# Shaping a helical minibinder against a PF08974 domain

A single tryptophan, with its broad indole ring, stood out in the site studied here. It lay on a strand, in a surface that mixed strands, helices and loops, and nonpolar side chains with charged ones. The target was a PF08974 domain protein from *Propionibacterium acidifaciens*, and the binder was a helical minibinder of 68 residues.

Target sequence: MLISCFVAPDDEQAAQVIDWPSGPVEPAGDAEGQDAFPVVDTKIEPVVTLTKLAEILSGIPYDELAADKRISTLLAQKDEYEVLVLTVSDSVKAALAGASDEDLVRAAGPWSQIEEFHGLIDPDDLLEVMRELGLLARQAVDSGHSMYVWWCA

Starting binder: MDELEEILERKKEIYEKDKEKFEEMKEEVEEEEDEEEAYRKLQIALAYLIRSYANYSLFYSLYLKRRQ

Co-folded model of the target and the binder:
């Protein structure tokens, strides 16, 4: 199973990734030769855990963040839902992009304690993931682009 | 080690249950007359499946690292 968070200009271009066998890192078919989208590969669950991280970073309550219709909207699917392209909401993107490194350092402990991690994930390992996602989100904001998830079962 | 193995087994069971539920919902969507309600049910099942698979995959990786 592979999970890639990536940045694309809009939903139409993000949805095209459904046809790329290796996901957003390697354009294929009619898009062959196109530059790859910026990507972070991760094993971190990208809906509930990222929303809880966004709550920690922004102070916006989880229920408010999760009410956004763009929290994991299905843009495309293939092979009977074995491959998916999902949105990341603008508010989750903004929380990641707006966080300083000091904010990420402070968030690592609390994030490591969420129920989903069972106390088994080292906060320093999570901090590395947060820094990669923060950079990706800043690229999206700086370019006026959006964040997405490619999920291959 | 016994603790991690127990957590991994529970994550695997949740994943397998959510996968079965999602497959059920895919079949029910084809039979449902209310297309918006069918899509909503499928999205809910999918959200659970994404979460449970990512959790299982994470703890499986931790398990393998500790065996080294």
């Amino acid at each position: 199973m592979l999970i890639s968070c990536f940045v694309a200009p809009d939903d139409e271009q993000a949805a095209q990734v459904i046809d790329w066998p290796s996901g957003p890192v390697e354009p294929a078919g009619d898009a062959e030769g196109q530059d790859a989208f910026p990507v972070v590969d991760t094993k971190i669950e990208p809906v509930v855990t990222l929303t809880k991280l966004a709550e920690i970073l922004s102070g916006i309550p989880y229920d408010e963040l999760a009410a956004d219709k763009r929290i994991s909207t299905l843009l495309a699917q293939k092979d009977e839902y074995e491959v998916l392209v999902l949105t990341v909401s603008d508010s989750v993107k903004a929380a990641l992009a707006g966080a300083s490194d000091e904010d990420l350092v402070r968030a690592a402990g609390p994030w490591s304690q969420i129920e989903e991690f069972h106390g088994l994930i080292d906060p320093d390992d999570l901090l590395e993931v947060m820094r990669e996602l923060g950079l990706l989100a800043r690229q999206a904001v700086d370019s006026g682009h959006s964040m997405y998830v490619w999920w291959c079962a | 080690m016994d603790e991690l193995e127990e957590i991994l087994e529970r994550k695997k069971e949740i994943y397998e249950k959510d996968k079965e539920k999602f497959e059920e919902m895919k079949e029910e969507v084809e039979e449902e007359e209310d297309e918006e309600e069918a899509y909503r049910k499928l999205q809910i099942a999918l959200a659970y499946l994404i979460r449970s698979y990512a959790n299982y995959s994470l703890f499986y990786s931790l398990y393998l690292k500790r065996r080294q």

Every structure was computed, and every gain, loss or tie was an estimate rather than a measurement. Each design added one mutation to the baseline, the best binder up to that point. The starting binder, which had no reliably predicted position on the target, was the first baseline.

## 1. Leucine in place of Phe59

Predicted binding was weaker with leucine in place of Phe59, on the binder's second helix. The mutation exchanged an aromatic ring for a smaller aliphatic group. Neither version docked convincingly, so no contact could explain the decline, and phenylalanine stayed.

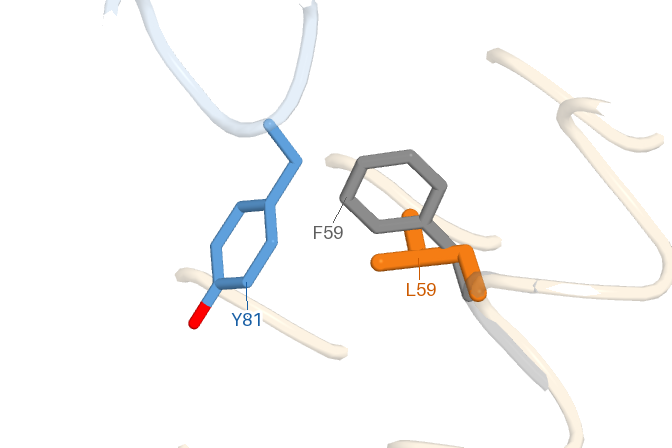
Leucine in place of Phe59, with the old binder overlaid on the new pose and target Tyr81 drawn; in all close-ups the old side chain is gray, the new one orange and target residues blue. Here and below, any dashes link polar atoms that lie close in one sampled model; the discussion ignores those that don't recur across predictions.

## 2. Arginine in place of Tyr53

The binder with arginine in place of Tyr53 was expected to bind about as avidly as the baseline. From the second helix, the arginine lay against target Met1, Trp151 and Ala153 and hydrogen-bonded to the backbone of Tyr81. These contacts, absent from the unsettled starting model, brought no clear benefit, and the mutation was dropped.

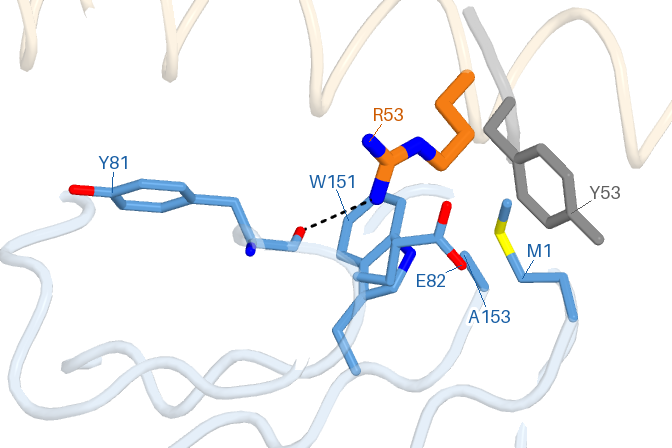
Arginine in place of Tyr53, with target Met1, Tyr81, Glu82, Trp151 and Ala153.

## 3. Phenylalanine in place of Ile7

With phenylalanine in place of Ile7, on the first helix, predicted affinity probably stayed level. The ring rested on His118 and Leu120 in a target loop, whereas the isoleucine had no dependable placement. Extra bulk apparently offered little here, and the baseline was unchanged.

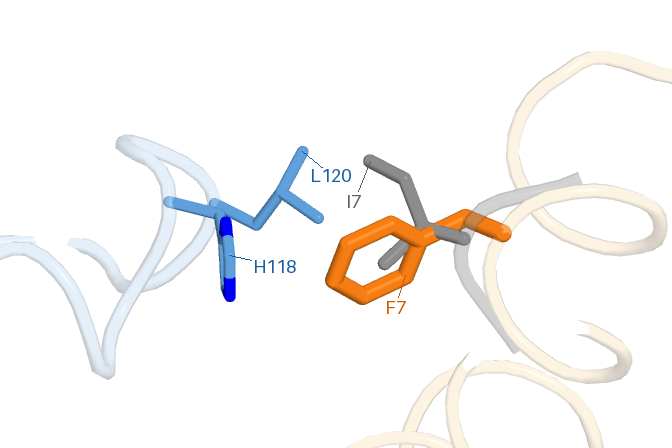
Phenylalanine in place of Ile7, beside target His118 and Leu120.

## 4. Aspartate in place of Ser57

The modelled grip tightened with aspartate in place of Ser57. The serine version had lacked a defined pose; the aspartate, on the second helix, touched target Met1 and formed a salt bridge with Lys43. Pairing opposite charges plausibly helped fix the helix in position. This design became the baseline.

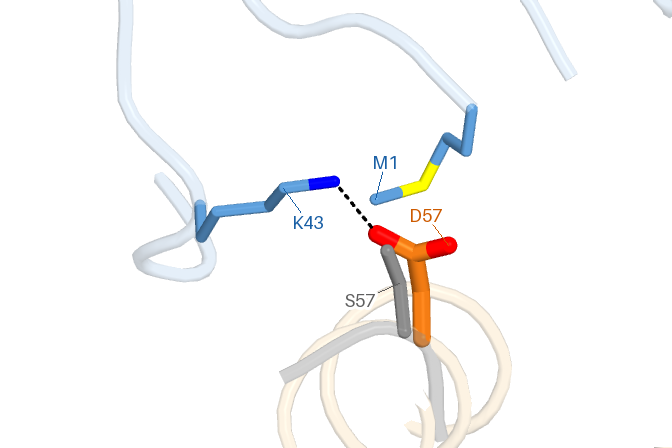
Aspartate in place of Ser57, with target Met1 and Lys43.

## 5. Lysine in place of Leu58

Lysine in place of Leu58 weakened the predicted interaction. The leucine, next along the second helix, had nestled against target Phe117 and Ile121, and with lysine the binder no longer docked reliably. A charged amine was probably costly to bury against these nonpolar groups. Leucine was retained.

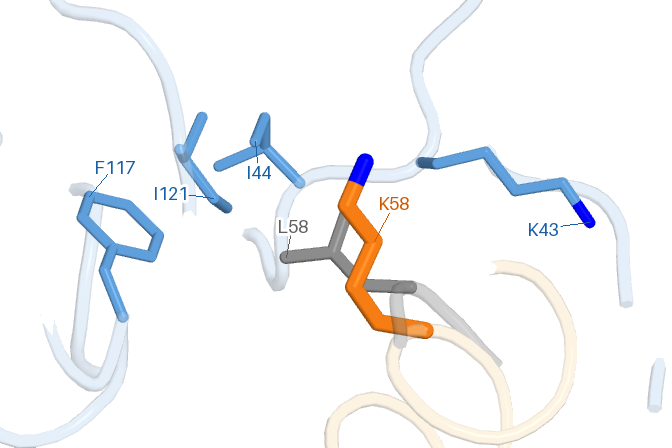
Lysine in place of Leu58, among target Lys43, Ile44, Phe117 and Ile121.

## 6. Isoleucine in place of Tyr39

Computed binding was about the same with isoleucine in place of Tyr39. The tyrosine, early in the second helix, had only grazed target Leu74, and the isoleucine made no lasting contact. There seemed little to lose at this fringe position, and the baseline stood.

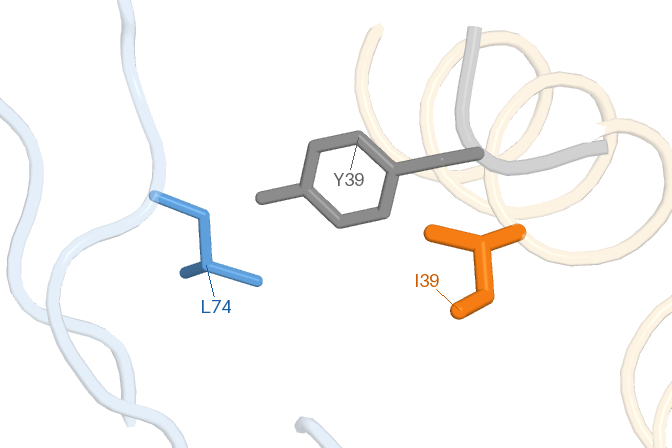
Isoleucine in place of Tyr39, with target Leu74.

## 7. Methionine in place of Leu58

With methionine in place of Leu58, the binder was predicted to hold on about as well as the baseline. Methionine kept the contact with target Phe117 and exchanged Ile121 for Ile44, while binder Arg51 lost touch with target Glu45. A flexible nonpolar chain appeared acceptable where lysine had not been, but it was not adopted.

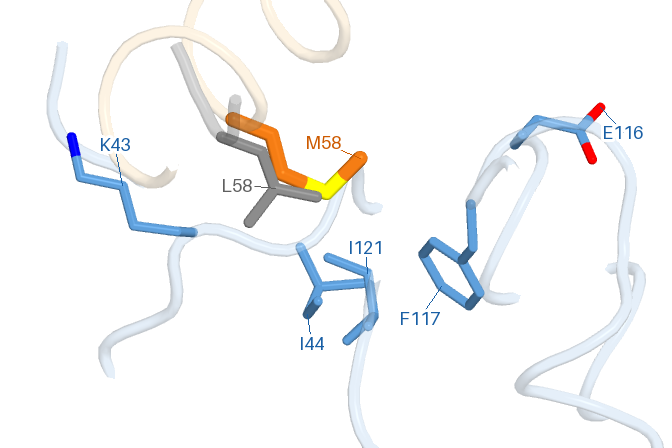
Methionine in place of Leu58, with target Lys43, Ile44, Glu116, Phe117 and Ile121.

## 8. Glutamate in place of Leu46

With glutamate in place of Leu46, predicted affinity sank far below the baseline. From the second helix, the leucine had met target Leu74 and Leu84; the glutamate variant had no trustworthy pose. Those leucines could offer a carboxylate nothing to replace its lost water, a likely reason for the size of the drop. The mutation was rejected.

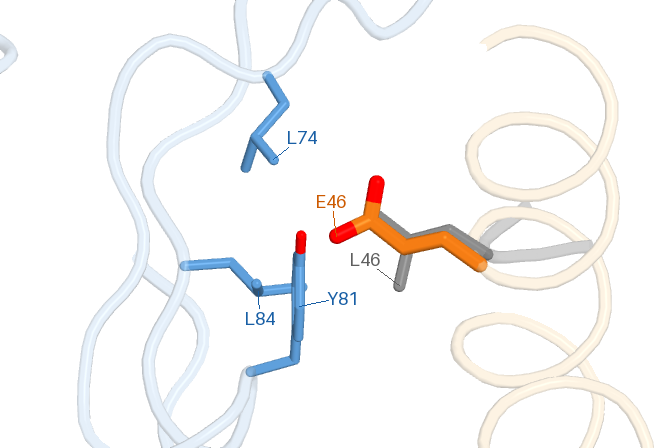
Glutamate in place of Leu46, with target Leu74, Tyr81 and Leu84.

## 9. Leucine in place of Phe59, with Asp57 present

The computed grip loosened when leucine in place of Phe59 was tried on the Asp57 baseline. This time the original contacts were visible: the ring lay among target Phe117, His118, Leu120 and Ile121. With leucine the docking became uncertain, which suggested that nonpolar character alone could not replace the broad ring. Phe59 remained.

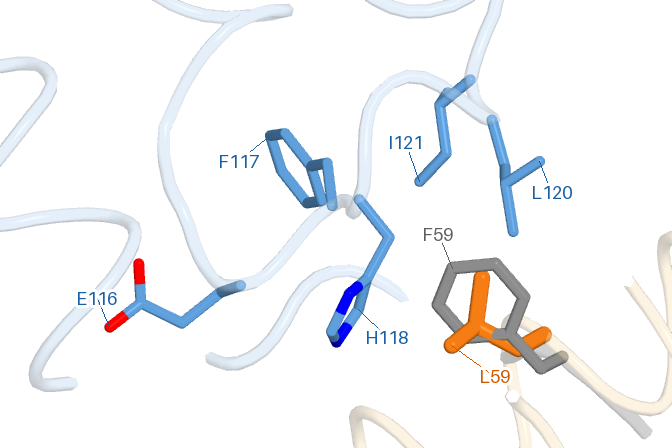
Leucine in place of Phe59, with target Glu116, Phe117, His118, Leu120 and Ile121.

## 10. Alanine in place of Leu46

Alanine in place of Leu46 weakened the modelled interaction, though less than glutamate had. The leucine's contacts with target Leu74 and Leu84 again gave way to an ill-defined pose. Together, the two variants implied that removing nonpolar bulk was harmful and that adding charge compounded the harm. Leu46 was kept.

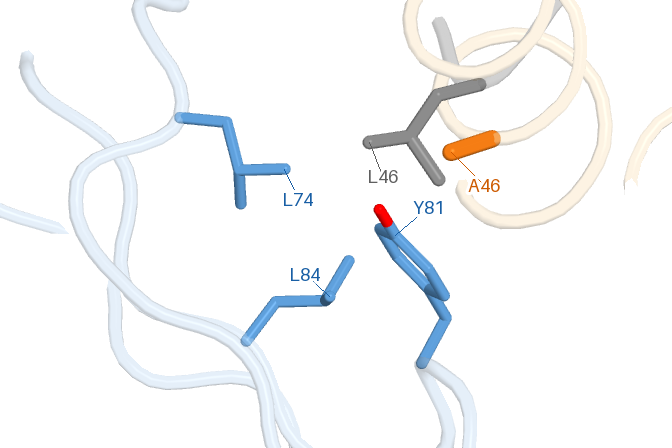
Alanine in place of Leu46, with target Leu74, Tyr81 and Leu84.

## 11. Arginine in place of Phe59

Predicted binding was weaker with arginine in place of Phe59. The ring's fit against target Phe117, His118, Leu120 and Ile121 was lost, and no convincing arrangement replaced it. Arginine has a flat end group, but its charge and flexibility probably suited this largely nonpolar patch poorly. The baseline held.

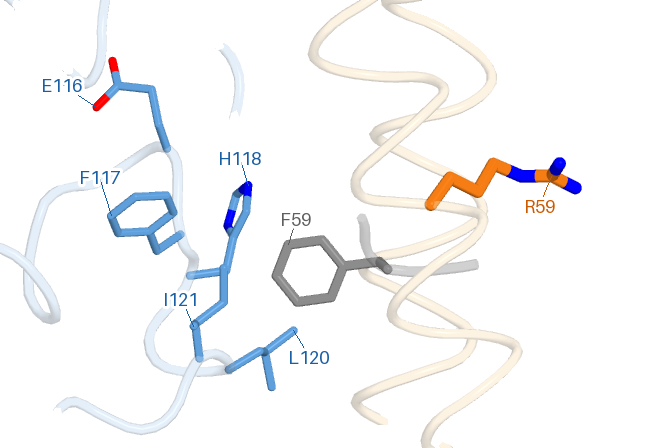
Arginine in place of Phe59, with target Glu116, Phe117, His118, Leu120 and Ile121.

## 12. Histidine in place of Tyr53

The binder with histidine in place of Tyr53 was expected to bind far more avidly than the baseline. Both rings touched target Met1, Trp151 and Ala153, so the difference showed elsewhere. Binder Ile50 gained contact with target Leu86, and binder Leu62 with target Ile121, although binder Ser61 lost a hydrogen bond to target Lys43.

The smaller ring may have let the helix seat more closely, which the long arginine tried earlier would not have encouraged. His53 joined Asp57 in the baseline.

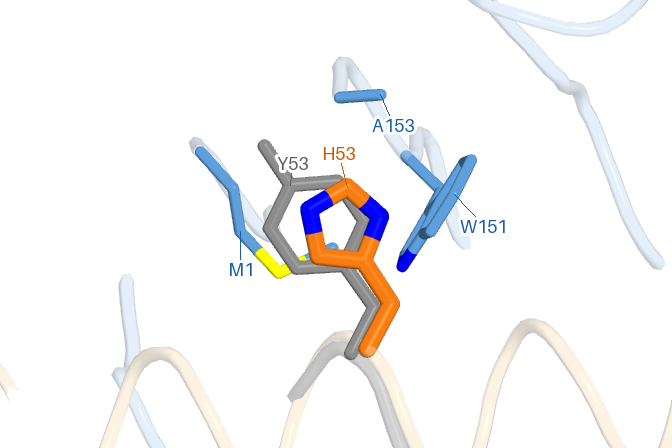
Histidine in place of Tyr53, against target Met1, Trp151 and Ala153.

## 13. Leucine in place of Phe22

With leucine in place of Phe22, computed affinity probably fell below the baseline. The phenylalanine, on the first helix, had leaned on target Tyr81, which leucine scarcely reached. Binder Leu62 also shifted from target Ile121 to Leu120. Losing the contact between aromatic rings was the likeliest cause, and Phe22 stayed.

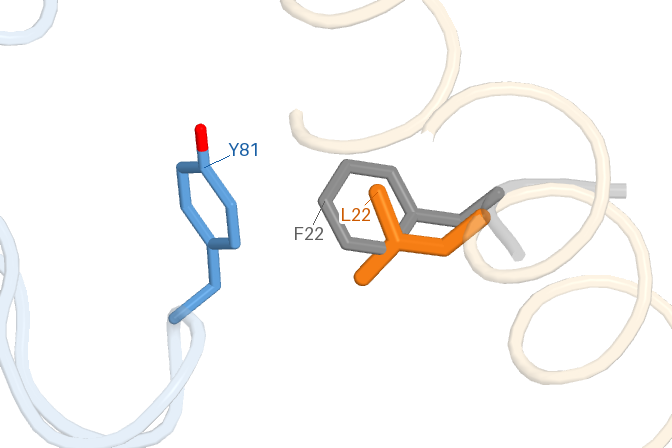
Leucine in place of Phe22, beside target Tyr81.

## 14. Tyrosine in place of Leu4

The predicted grip loosened with tyrosine in place of Leu4, near the start of the first helix. Tyrosine made fuller contact with target Leu120, which leucine had only brushed, but binder Leu58 came away from target Phe117. A gain at the edge may thus have cost a more valuable central contact. The mutation was discarded.

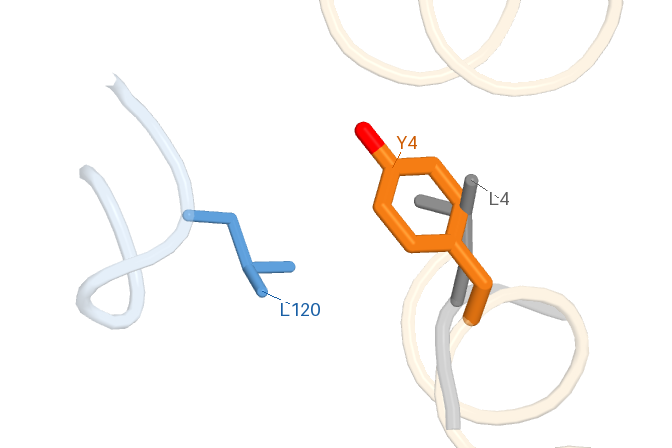
Tyrosine in place of Leu4, beside target Leu120.

## 15. Leucine in place of Asn55

Leucine in place of Asn55 strengthened the predicted interaction. On the second helix, asparagine had hardly met target Glu45 and Glu116, whereas leucine settled against both. Binder Phe59 regained contact with target Ile121, and binder Leu62 moved from Ile121 to Leu120.

Glutamates have nonpolar methylene groups beneath their charged tips, and leucine may have covered these better than an amide could. Leu55 was carried forward.

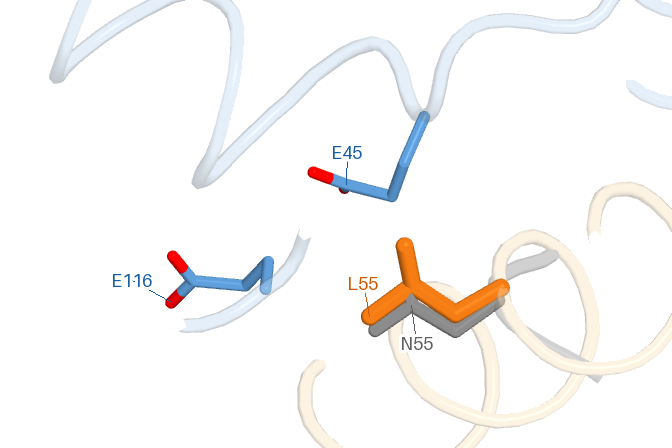
Leucine in place of Asn55, with target Glu45 and Glu116.

## 16. Asparagine in place of Asp57

Modelled binding was weaker with asparagine in place of Asp57. The similarly shaped amide still touched target Met1, but the salt bridge to Lys43 vanished, and a new contact between binder Ser61 and that lysine did not compensate. Since neutral serine had also fared worse, the charge itself seemed to matter. Asp57 was retained.

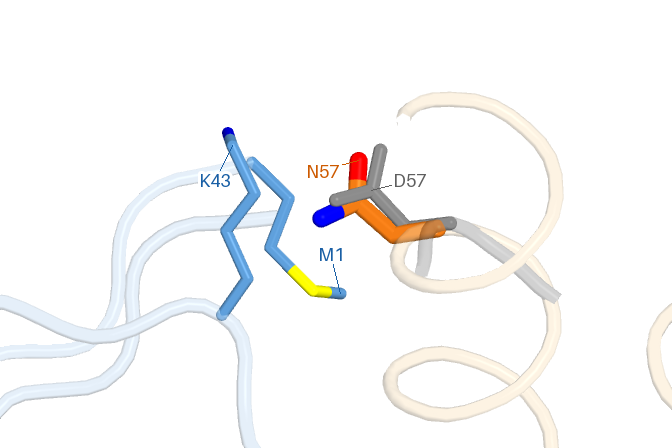
Asparagine in place of Asp57, with target Met1 and Lys43.

## 17. Valine in place of Ile7

The binder with valine in place of Ile7 was predicted to bind more avidly than the baseline. Valine kept the contacts with target His118 and Leu120, and binder Glu3 now reached Leu120 too. Removing one carbon perhaps let the first helix approach the loop, consistent with bulky phenylalanine having brought no gain. This design became the baseline.

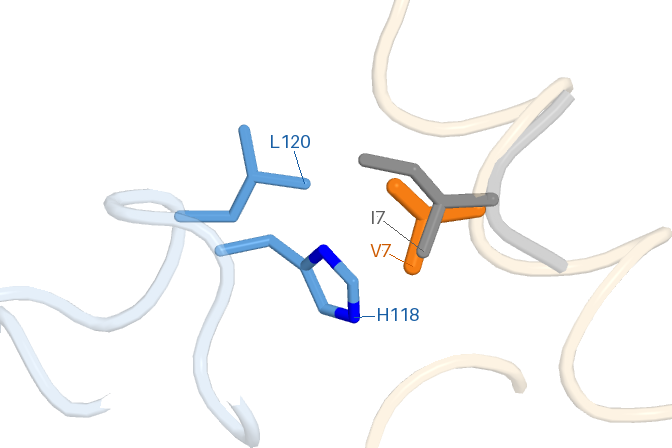
Valine in place of Ile7, beside target His118 and Leu120.

## 18. Phenylalanine in place of Leu58

With phenylalanine in place of Leu58, estimated affinity probably stayed level. The ring kept the leucine's contacts with target Lys43, Phe117 and Ile121 but not Ile44. Binder Leu4 gained contact with target Leu120, and binder Arg66 hydrogen-bonded to that residue's backbone, while binder Phe59 lost target Ile121. The changes appeared to cancel, and leucine stayed.

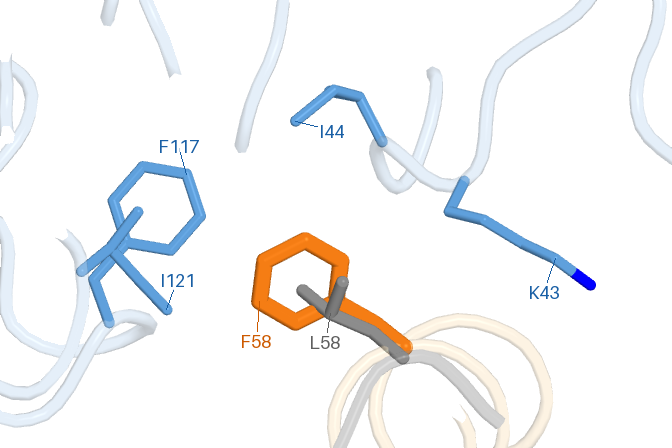
Phenylalanine in place of Leu58, among target Lys43, Ile44, Phe117 and Ile121.

## The resulting binder

The best design was design 17, which combined Val7, His53, Leu55 and Asp57. It was predicted to bind far better than the starting binder, with a confidently modelled interface.

Final binder: MDELEEVLERKKEIYEKDKEKFEEMKEEVEEEEDEEEAYRKLQIALAYLIRSHALYDLFYSLYLKRRQ

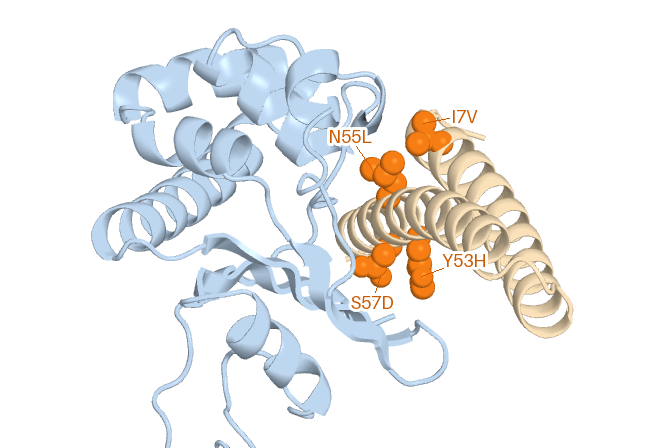
The whole final complex, with the target pale blue, the binder pale orange and side chains that differ from the start as orange spheres.

## What the target wanted

The predictions favored a largely nonpolar face on the binder's second helix. Position 59 did best with an aromatic ring against target Phe117, His118, Leu120 and Ile121. Position 58 accepted leucine, methionine or phenylalanine. Position 46 favored leucine, which met target Leu74 and Leu84 early on and Tyr81 in the final model, and leucine at 55 covered target Glu45 and Glu116. Beside these, the favored polar residues were a compact histidine at 53, against target Trp151, and a negative charge at 57, opposite target Lys43.

On the first helix, the predictions favored a small valine at 7, by target His118 and Leu120, and an aromatic ring at 22, on target Tyr81. Other binder residues contributed contacts but were never varied: Ile50 lay on target Leu84, Leu86 and Trp151, Lys11 hydrogen-bonded to His118, and Lys26 and Arg51 formed salt bridges with Glu80 and Glu116, respectively.

The predictions argued against charge at binder positions 46, 58 and 59, smaller side chains at 22, 46 and 59, a neutral residue at 57, and a bulky tyrosine at 4.